Shaping an antibody against ribosomal protein L30

The target is bacterial 50S ribosomal protein L30: MANTAGSRVLRITLKRSGIGCPRYQRETLRGLGLTRLGKTTTRHDSPSLQGRLRTVRHLIEVCEHES

The starting design is an antibody Fv: VH: EVKLVESEGGLVQPGSSMKFSCTASGFTSSKHLMAWVRQVPGKGLEWVANINYNGSLKDYLDSLKSRFIISRDNAKNILYLQMSSLKSEDTATYYCARSRVVPIFDYWGQGTTLTVSS VL: DIVMTQSQKFMSTSVGDRVSVTCKASQNIGNFLAWYQQKPGQSPKALIYSAKTRFSGVPDRFTGSGSGTDFTLTINNVQSEDLAYFCQQSLDTPLTFGGGTKLEIK

Predicted starting complex, target first:
């Protein structure tokens, strides 16, 4: 696991609405700040973040840091 | 040397359309996220839109989403902003900017001024 | 939307002074903050990212500090060309800027 303190950043965008999704998926989006279609948020990568992204992978797009 | 050059601005009437281009040089533009930021008289700097490397993902200020289209031509190293149904509040200087993944703007063009007046 | 507030629109100062420009975010943005300088008739120029890290080529008289909601750009040895400064949050879209602080140099 890479050091997440300022070394890796992901840009995450909500591509599909969370309306109609199970509560745990909607809560995951809310925790990421992805509360409406088109919202984009920036986060430091971590195993915890990756777990949340997997939960909502079908709803989001992730742009990774270039080297 | 990194350089971003916006196309010439203009004076247009409300309801008109306009397209800005931004020619990038000194870097491979397809390897960078790009953006438009405008400087609105009386309101300061306002982010307009971002676009990812291949143009498949675009993000806009919500109030502009229905009227503005960001796009890019990576073969020509050109970024575009198509603006339609222009309103007086769209009067601003528009900047082409290079964005990092953390969306900060490390290089800016010289800016191009749009005036929308009846 | 995250509102960025620069409460001082104008600050009077003299060449050689030390000046602090403040920026407040309406919510916790961690260290996702940048500072820009703008001279009259020119486009913005990036100074600081991640709240405290200077861009390459930026003099060390510019120092960023703070995290969370309260941020400061400290300018030591103010020069005659130091003019306007803007903060910008990079956490969430819509990306938002402070209203700016203009230095009036005596």

Residues are numbered sequentially along each chain. All structures and binding effects here are computed predictions, not bench measurements.

The Fv sits against the target's strands. Heavy-chain CDR-H3 reaches target Val9, Arg11, Thr42, Glu64 and His65, while CDR-H2 covers Thr13, Lys15 and Glu61. Light-chain CDR-L3 hydrogen-bonds along target Lys39 to Thr42. Each mutant is built from and compared with the working design, the best so far.

Problem. Heavy-chain Leu33, in CDR-H1, rests against target Arg11. What does L33M do?

Solution. The modelled interface is essentially unchanged. Methionine keeps the contact, and heavy-chain Tyr60 gains a backbone hydrogen bond to target Arg36. Either nonpolar side chain seems adequate, and Leu33 stays.

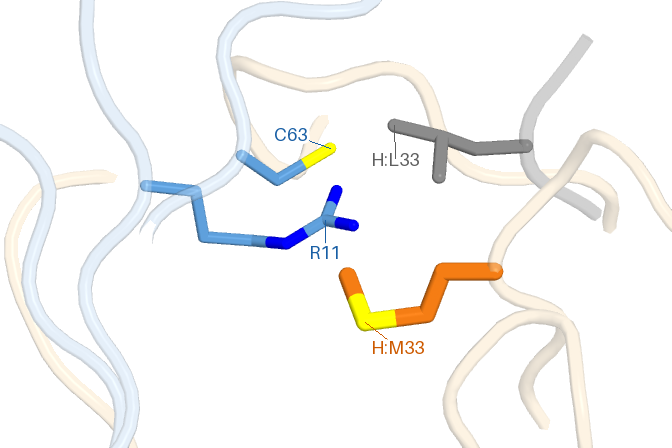
Heavy-chain L33M beside Arg11 and Cys63, with the old side chain gray, the new one orange and target residues blue. Throughout, dashed lines are the polar contacts of just the one model drawn; the text follows the consensus of the predictions, so the two can differ.

Problem. Light-chain Thr93, in CDR-L3, hydrogen-bonds with target Lys39 and the Thr40 backbone. How does T93K fare?

Solution. The modelled interface deteriorates sharply, and no reliable binding arrangement emerges. Lysine probably fails to replace the short hydroxyl group, and it brings positive charge near target Lys39.

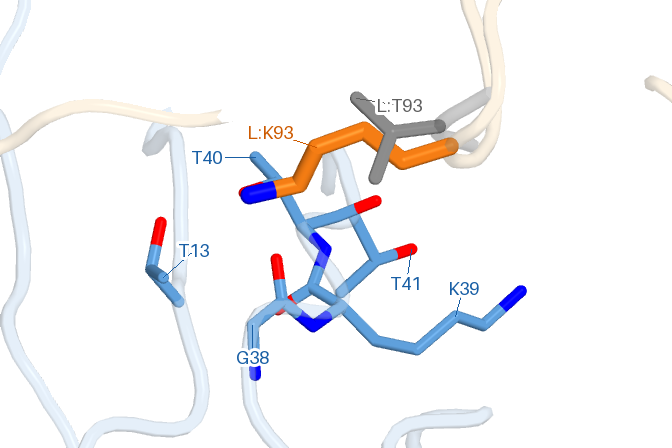
Light-chain T93K, overlaid on the earlier pose, with target Gly38 to Thr41.

Problem. Heavy-chain Arg100, in CDR-H3, forms a backbone hydrogen bond with target Arg11. What follows from R100G?

Solution. The modelled interface holds steady. The bond survives, and heavy-chain Val101 picks up target Leu10. The arginine side chain apparently adds little overall, though the mutation is not adopted.

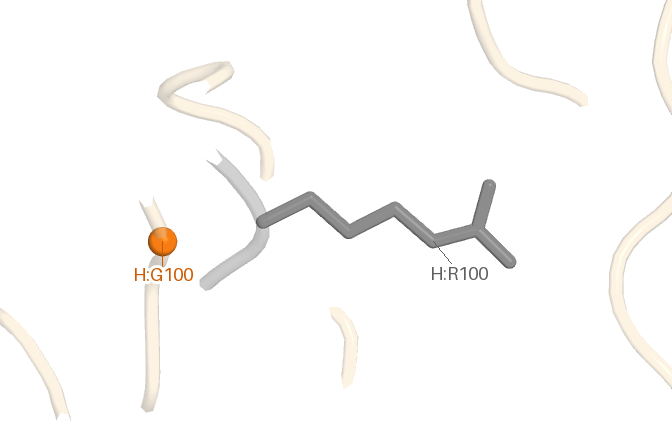
Heavy-chain R100G, with no target residue close enough to draw.

Problem. Heavy-chain Ser99 hydrogen-bonds to target Arg11, and light-chain Phe32, in CDR-L1, lies against target Thr42 and His44. What if S99G and F32S come together?

Solution. A large deterioration leaves the model without a dependable pose. Losing either the hydroxyl or the aromatic surface could be responsible.

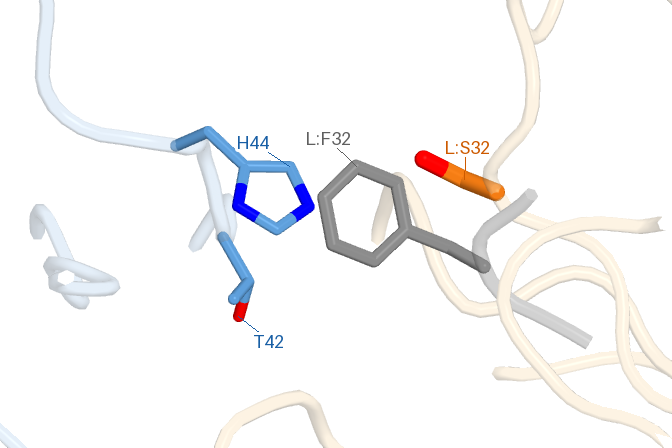
Light-chain F32S near target Thr42 and His44.

Problem. Heavy-chain Arg100 still holds target Arg11 through a backbone bond. How does R100M compare?

Solution. The modelled interface improves, and this mutant becomes the working design. The same bond persists, so the contacts do not explain the gain. A long, uncharged side chain may suit the site.

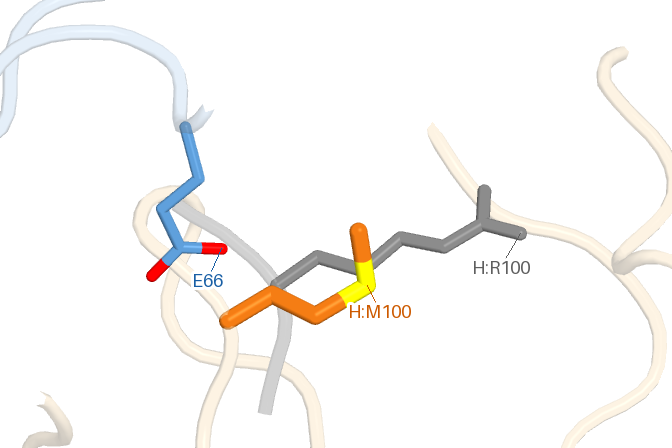
Heavy-chain R100M near target Glu66.

Problem. Heavy-chain Met100 now carries that bond to target Arg11. What does M100A do?

Solution. The modelled interface deteriorates although the bond remains. Together with the glycine result, this suggests that methionine contributes nonpolar bulk, beyond simply removing a charge.

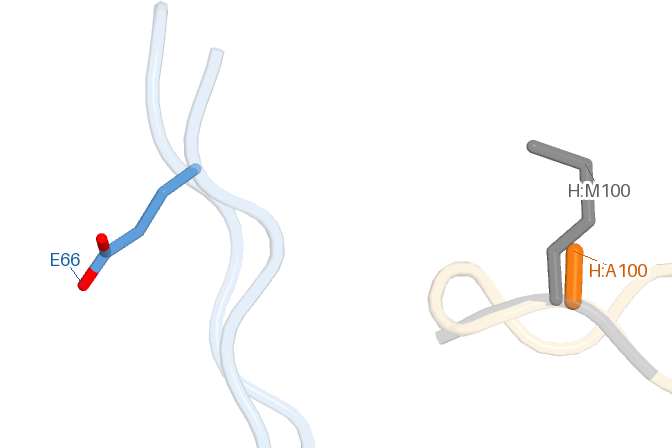
Heavy-chain M100A near target Glu66.

Problem. Heavy-chain Leu57, in CDR-H2, nestles against target Thr13, Lys15 and Glu61. What comes of L57R?

Solution. The modelled interface deteriorates severely, with no convincing placement of the antibody. Arginine could in principle pair with Glu61, but lost nonpolar contact and repulsion from Lys15 probably matter more.

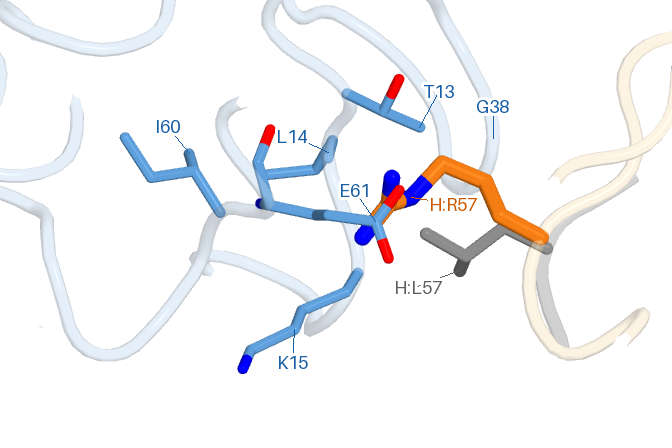
Heavy-chain L57R, overlaid on the earlier pose, among target Thr13, Lys15 and Glu61.

Problem. In the working design, light-chain Asp92 touches target Thr41 and forms a salt bridge with Arg43. How does D92F fare?

Solution. Here the modelled interface deteriorates greatly, and the pose becomes uncertain. Phenylalanine cannot form the salt bridge and is probably too bulky for this polar spot.

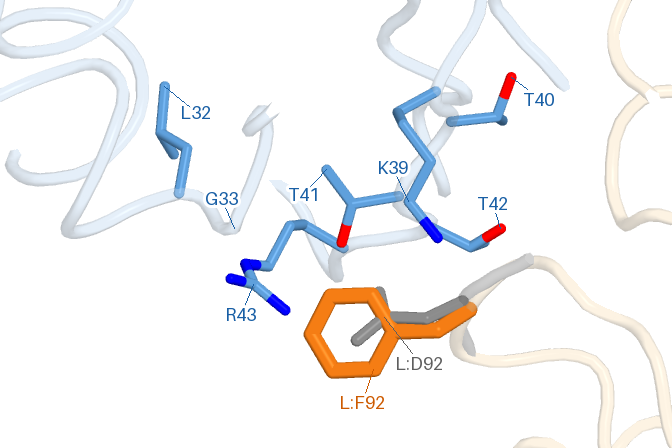
Light-chain D92F beside target Lys39 to Arg43.

Problem. Heavy-chain Val102 contacts target Val9 and Thr42, while light-chain Asn31 hydrogen-bonds to target His44. What do V102W and N31S do together?

Solution. The modelled interface deteriorates. Tryptophan meets Val9 and His44, and serine only grazes His44. Heavy-chain Val101 loses its bond to target Arg11 and its contact with Glu64, and light-chain Thr93 its bond to target Lys39. Crowding by the ring or the lost asparagine bond could each contribute.

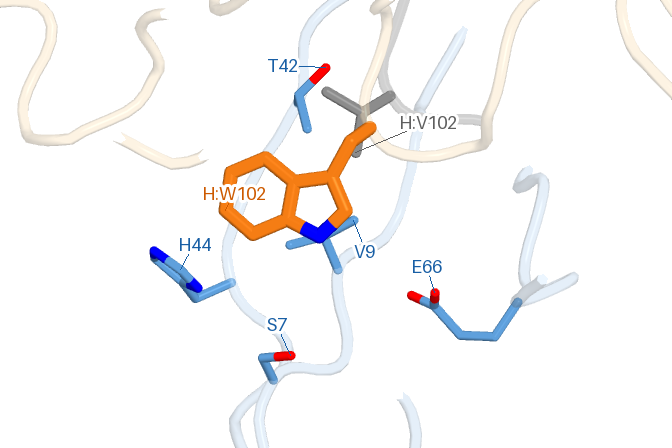
Heavy-chain V102W near target Val9, Thr42 and His44.

Problem. Light-chain Asn31, in CDR-L1, retains its hydrogen bond to target His44. What about N31Y alone?

Solution. Deterioration of the modelled interface follows. Tyrosine gives up the bond and merely brushes target Asn3, suggesting that asparagine's short amide fits His44 better.

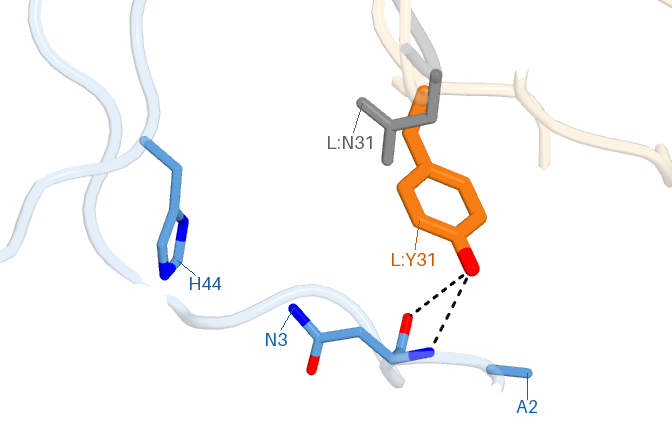
Light-chain N31Y with target Ala2, Asn3 and His44.

Problem. Light-chain Ser90, in CDR-L3, makes a backbone hydrogen bond with target Thr42. What does S90L do?

Solution. The modelled interface improves, giving a new working design. Leucine keeps the bond. Elsewhere, heavy-chain Lys31 engages target Ser67 and heavy-chain His32 meets target Glu66, while heavy-chain Val101 loses its bond to target Arg11. The effect is probably indirect, perhaps through altered loop packing within the antibody.

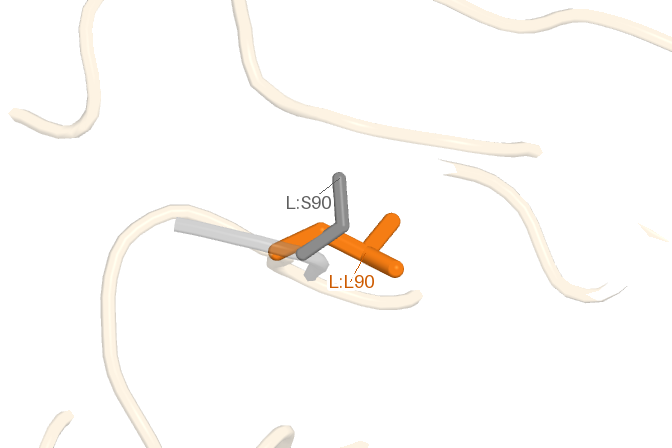
Light-chain S90L, with no target residue close enough to draw.

Problem. Heavy-chain Pro103, in CDR-H3, leans on target Thr42. What results from P103S?

Solution. The modelled interface deteriorates heavily, and no trustworthy pose is found. Serine is small, polar and more flexible, so it may sacrifice nonpolar contact, loop shape or both.

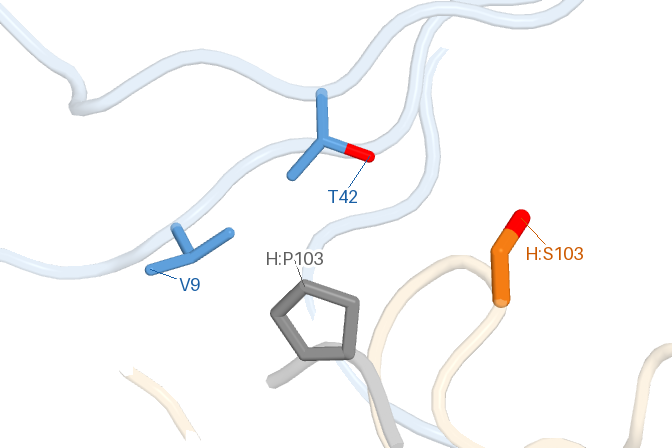
Heavy-chain P103S, overlaid on the earlier pose, near target Val9 and Thr42.

Problem. Heavy-chain His32 touches target Glu66, and heavy-chain Pro103 touches target Thr42. How do H32Y and P103L fare together?

Solution. The modelled interface improves, and both mutations join the working design. Tyrosine scarcely reaches Glu66, whereas leucine spans target Arg11, Thr40 and Thr42. Light-chain Leu91 shifts a bond from target Thr41 to Thr42, light-chain Thr93 gains one to target Arg36, and heavy-chain Lys31 loses its bond to target Ser67. Leucine's wider coverage is a plausible contributor, but neither mutation is tested alone.

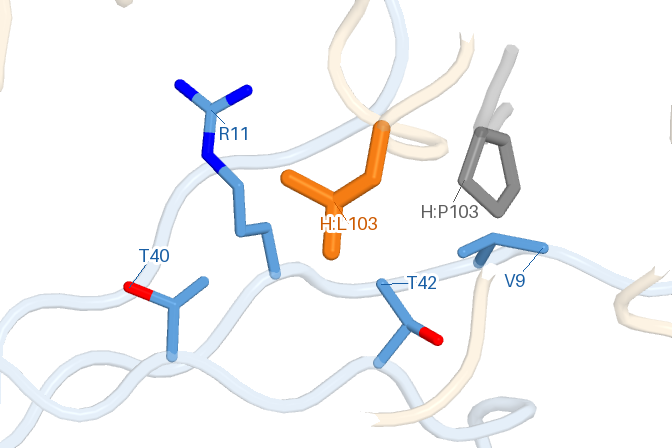
Heavy-chain P103L among target Val9, Arg11, Thr40 and Thr42.

Problem. Heavy-chain Ser56, in CDR-H2, has no lasting contact with the target. What does S56D do?

Solution. The modelled interface deteriorates. Aspartate finds no partner either. Heavy-chain Val102 gains target His65, but heavy-chain Val101 lets go of target Glu66. The contacts do not show how the mutation causes this shift.

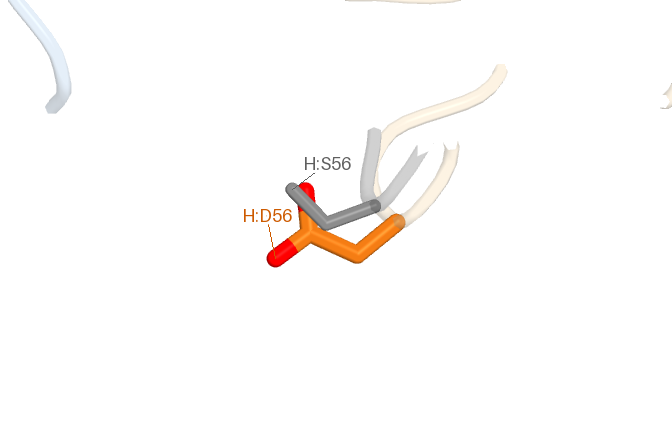
Heavy-chain S56D, with no target residue close enough to draw.

Problem. Heavy-chain Val101 lies against target Cys63, His65 and Glu66, with a backbone hydrogen bond to Glu66. What comes of V101H?

Solution. The result is a steep deterioration of the modelled interface. Histidine keeps only His65, while heavy-chain Leu103 loses its contact with target Thr42 and light-chain Leu91 loses a bond there. The larger, polar ring probably unseats CDR-H3.

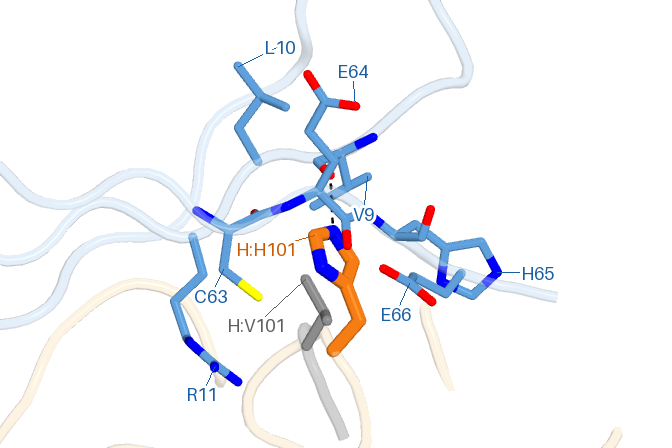
Heavy-chain V101H near target Val9 to Arg11 and Cys63 to Glu66.

Problem. Heavy-chain Val102 now contacts target Val9. How does V102T compare?

Solution. The modelled interface stays about level, so valine remains. Threonine keeps the contact, likely because it shares valine's branched shape. Light-chain Asp92 moves its salt bridge from target Arg43 to Lys39.

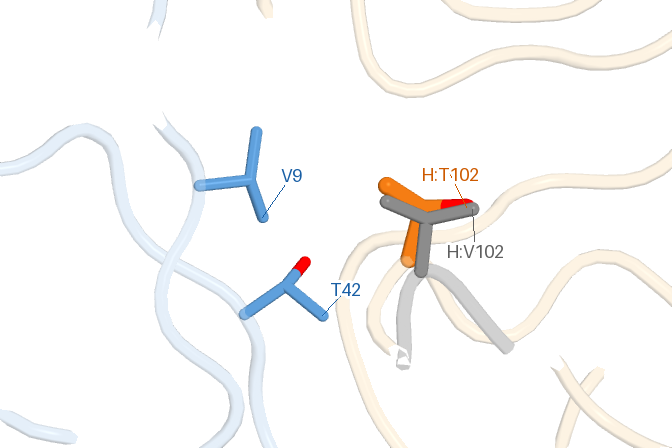
Heavy-chain V102T near target Val9 and Thr42.

Problem. Heavy-chain Ser99 now only skims target Arg11 and Glu66. What does S99V do?

Solution. The modelled interface deteriorates. Valine makes no stable target contact. Its CDR-H3 neighbors gain target Arg11 and His65, but heavy-chain Asn52 loses its bond to target Glu61, and heavy-chain Leu57 leaves target Thr13 and Glu61. Branching at the base of CDR-H3 may shift how the heavy chain sits.

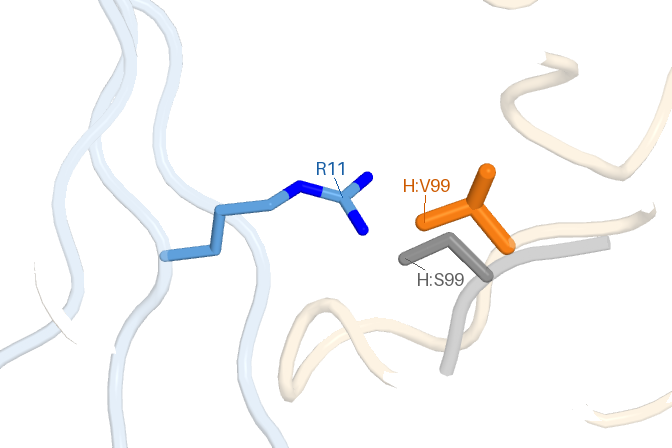
Heavy-chain S99V near target Arg11.

Problem. With heavy-chain Ser99 just touching target Arg11 and Glu66, and heavy-chain Val102 against target Val9, what do S99V and V102T do together?

Solution. Again the modelled interface deteriorates. Val99 grazes target Arg11, and Thr102 meets target Val9 and His65. Light-chain Asp92 gains a salt bridge to target Lys39, but heavy-chain Val101 loses target Glu66 and light-chain Thr93 its bond to target Arg36. The single mutants point to S99V as the likely cause.

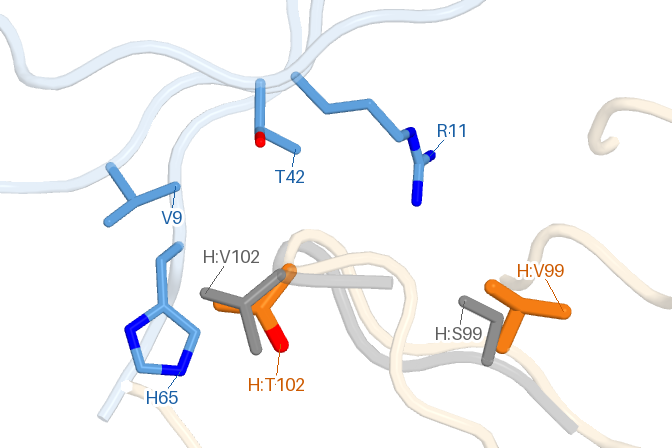
Heavy-chain S99V and V102T with target Val9, Arg11, Thr42 and His65.

The best design overall carries heavy-chain H32Y, R100M and P103L and light-chain S90L: VH: EVKLVESEGGLVQPGSSMKFSCTASGFTSSKYLMAWVRQVPGKGLEWVANINYNGSLKDYLDSLKSRFIISRDNAKNILYLQMSSLKSEDTATYYCARSMVVLIFDYWGQGTTLTVSS VL: DIVMTQSQKFMSTSVGDRVSVTCKASQNIGNFLAWYQQKPGQSPKALIYSAKTRFSGVPDRFTGSGSGTDFTLTINNVQSEDLAYFCQQLLDTPLTFGGGTKLEIK

Its modelled interface is far better than the starting one, though the prediction is only moderately confident.

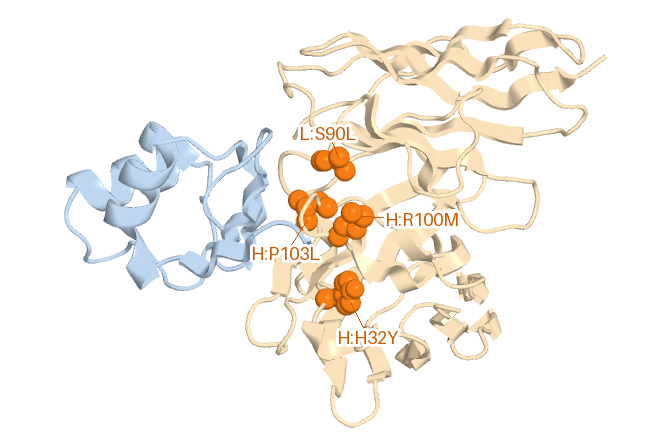
The whole final complex, with the target pale blue, the antibody pale orange and the changed side chains as orange spheres.

The predictions favor a mainly nonpolar heavy-chain CDR-H3: methionine at 100 by target Arg11 and Glu66, compact valine at 101 against Cys63, His65 and Glu66, and valine or threonine at 102 against Val9. Leucine at 103 covers target Arg11, Thr40 and Thr42, with the caveat that it comes paired with heavy-chain Tyr32. Heavy-chain Leu57 suits the Thr13, Lys15 and Glu61 patch, and serine is preferred at heavy-chain 56 and 99.

In the light chain, they favor leucine at 90 and CDR-L3 backbone bonds along target Thr40 to Thr42. Short polar side chains supply specific partners: light-chain Asp92 for target Arg43, Thr93 for the Thr40 backbone, and Asn31 for His44. Light-chain Phe32 adds broad contact, though its role is never isolated.

The predictions argue against long positive side chains at heavy-chain 57 and light-chain 93, and against rings at heavy-chain 101 or light-chain 31 and 92. They also disfavor aspartate at heavy-chain 56, valine at 99, alanine at 100 and serine at 103.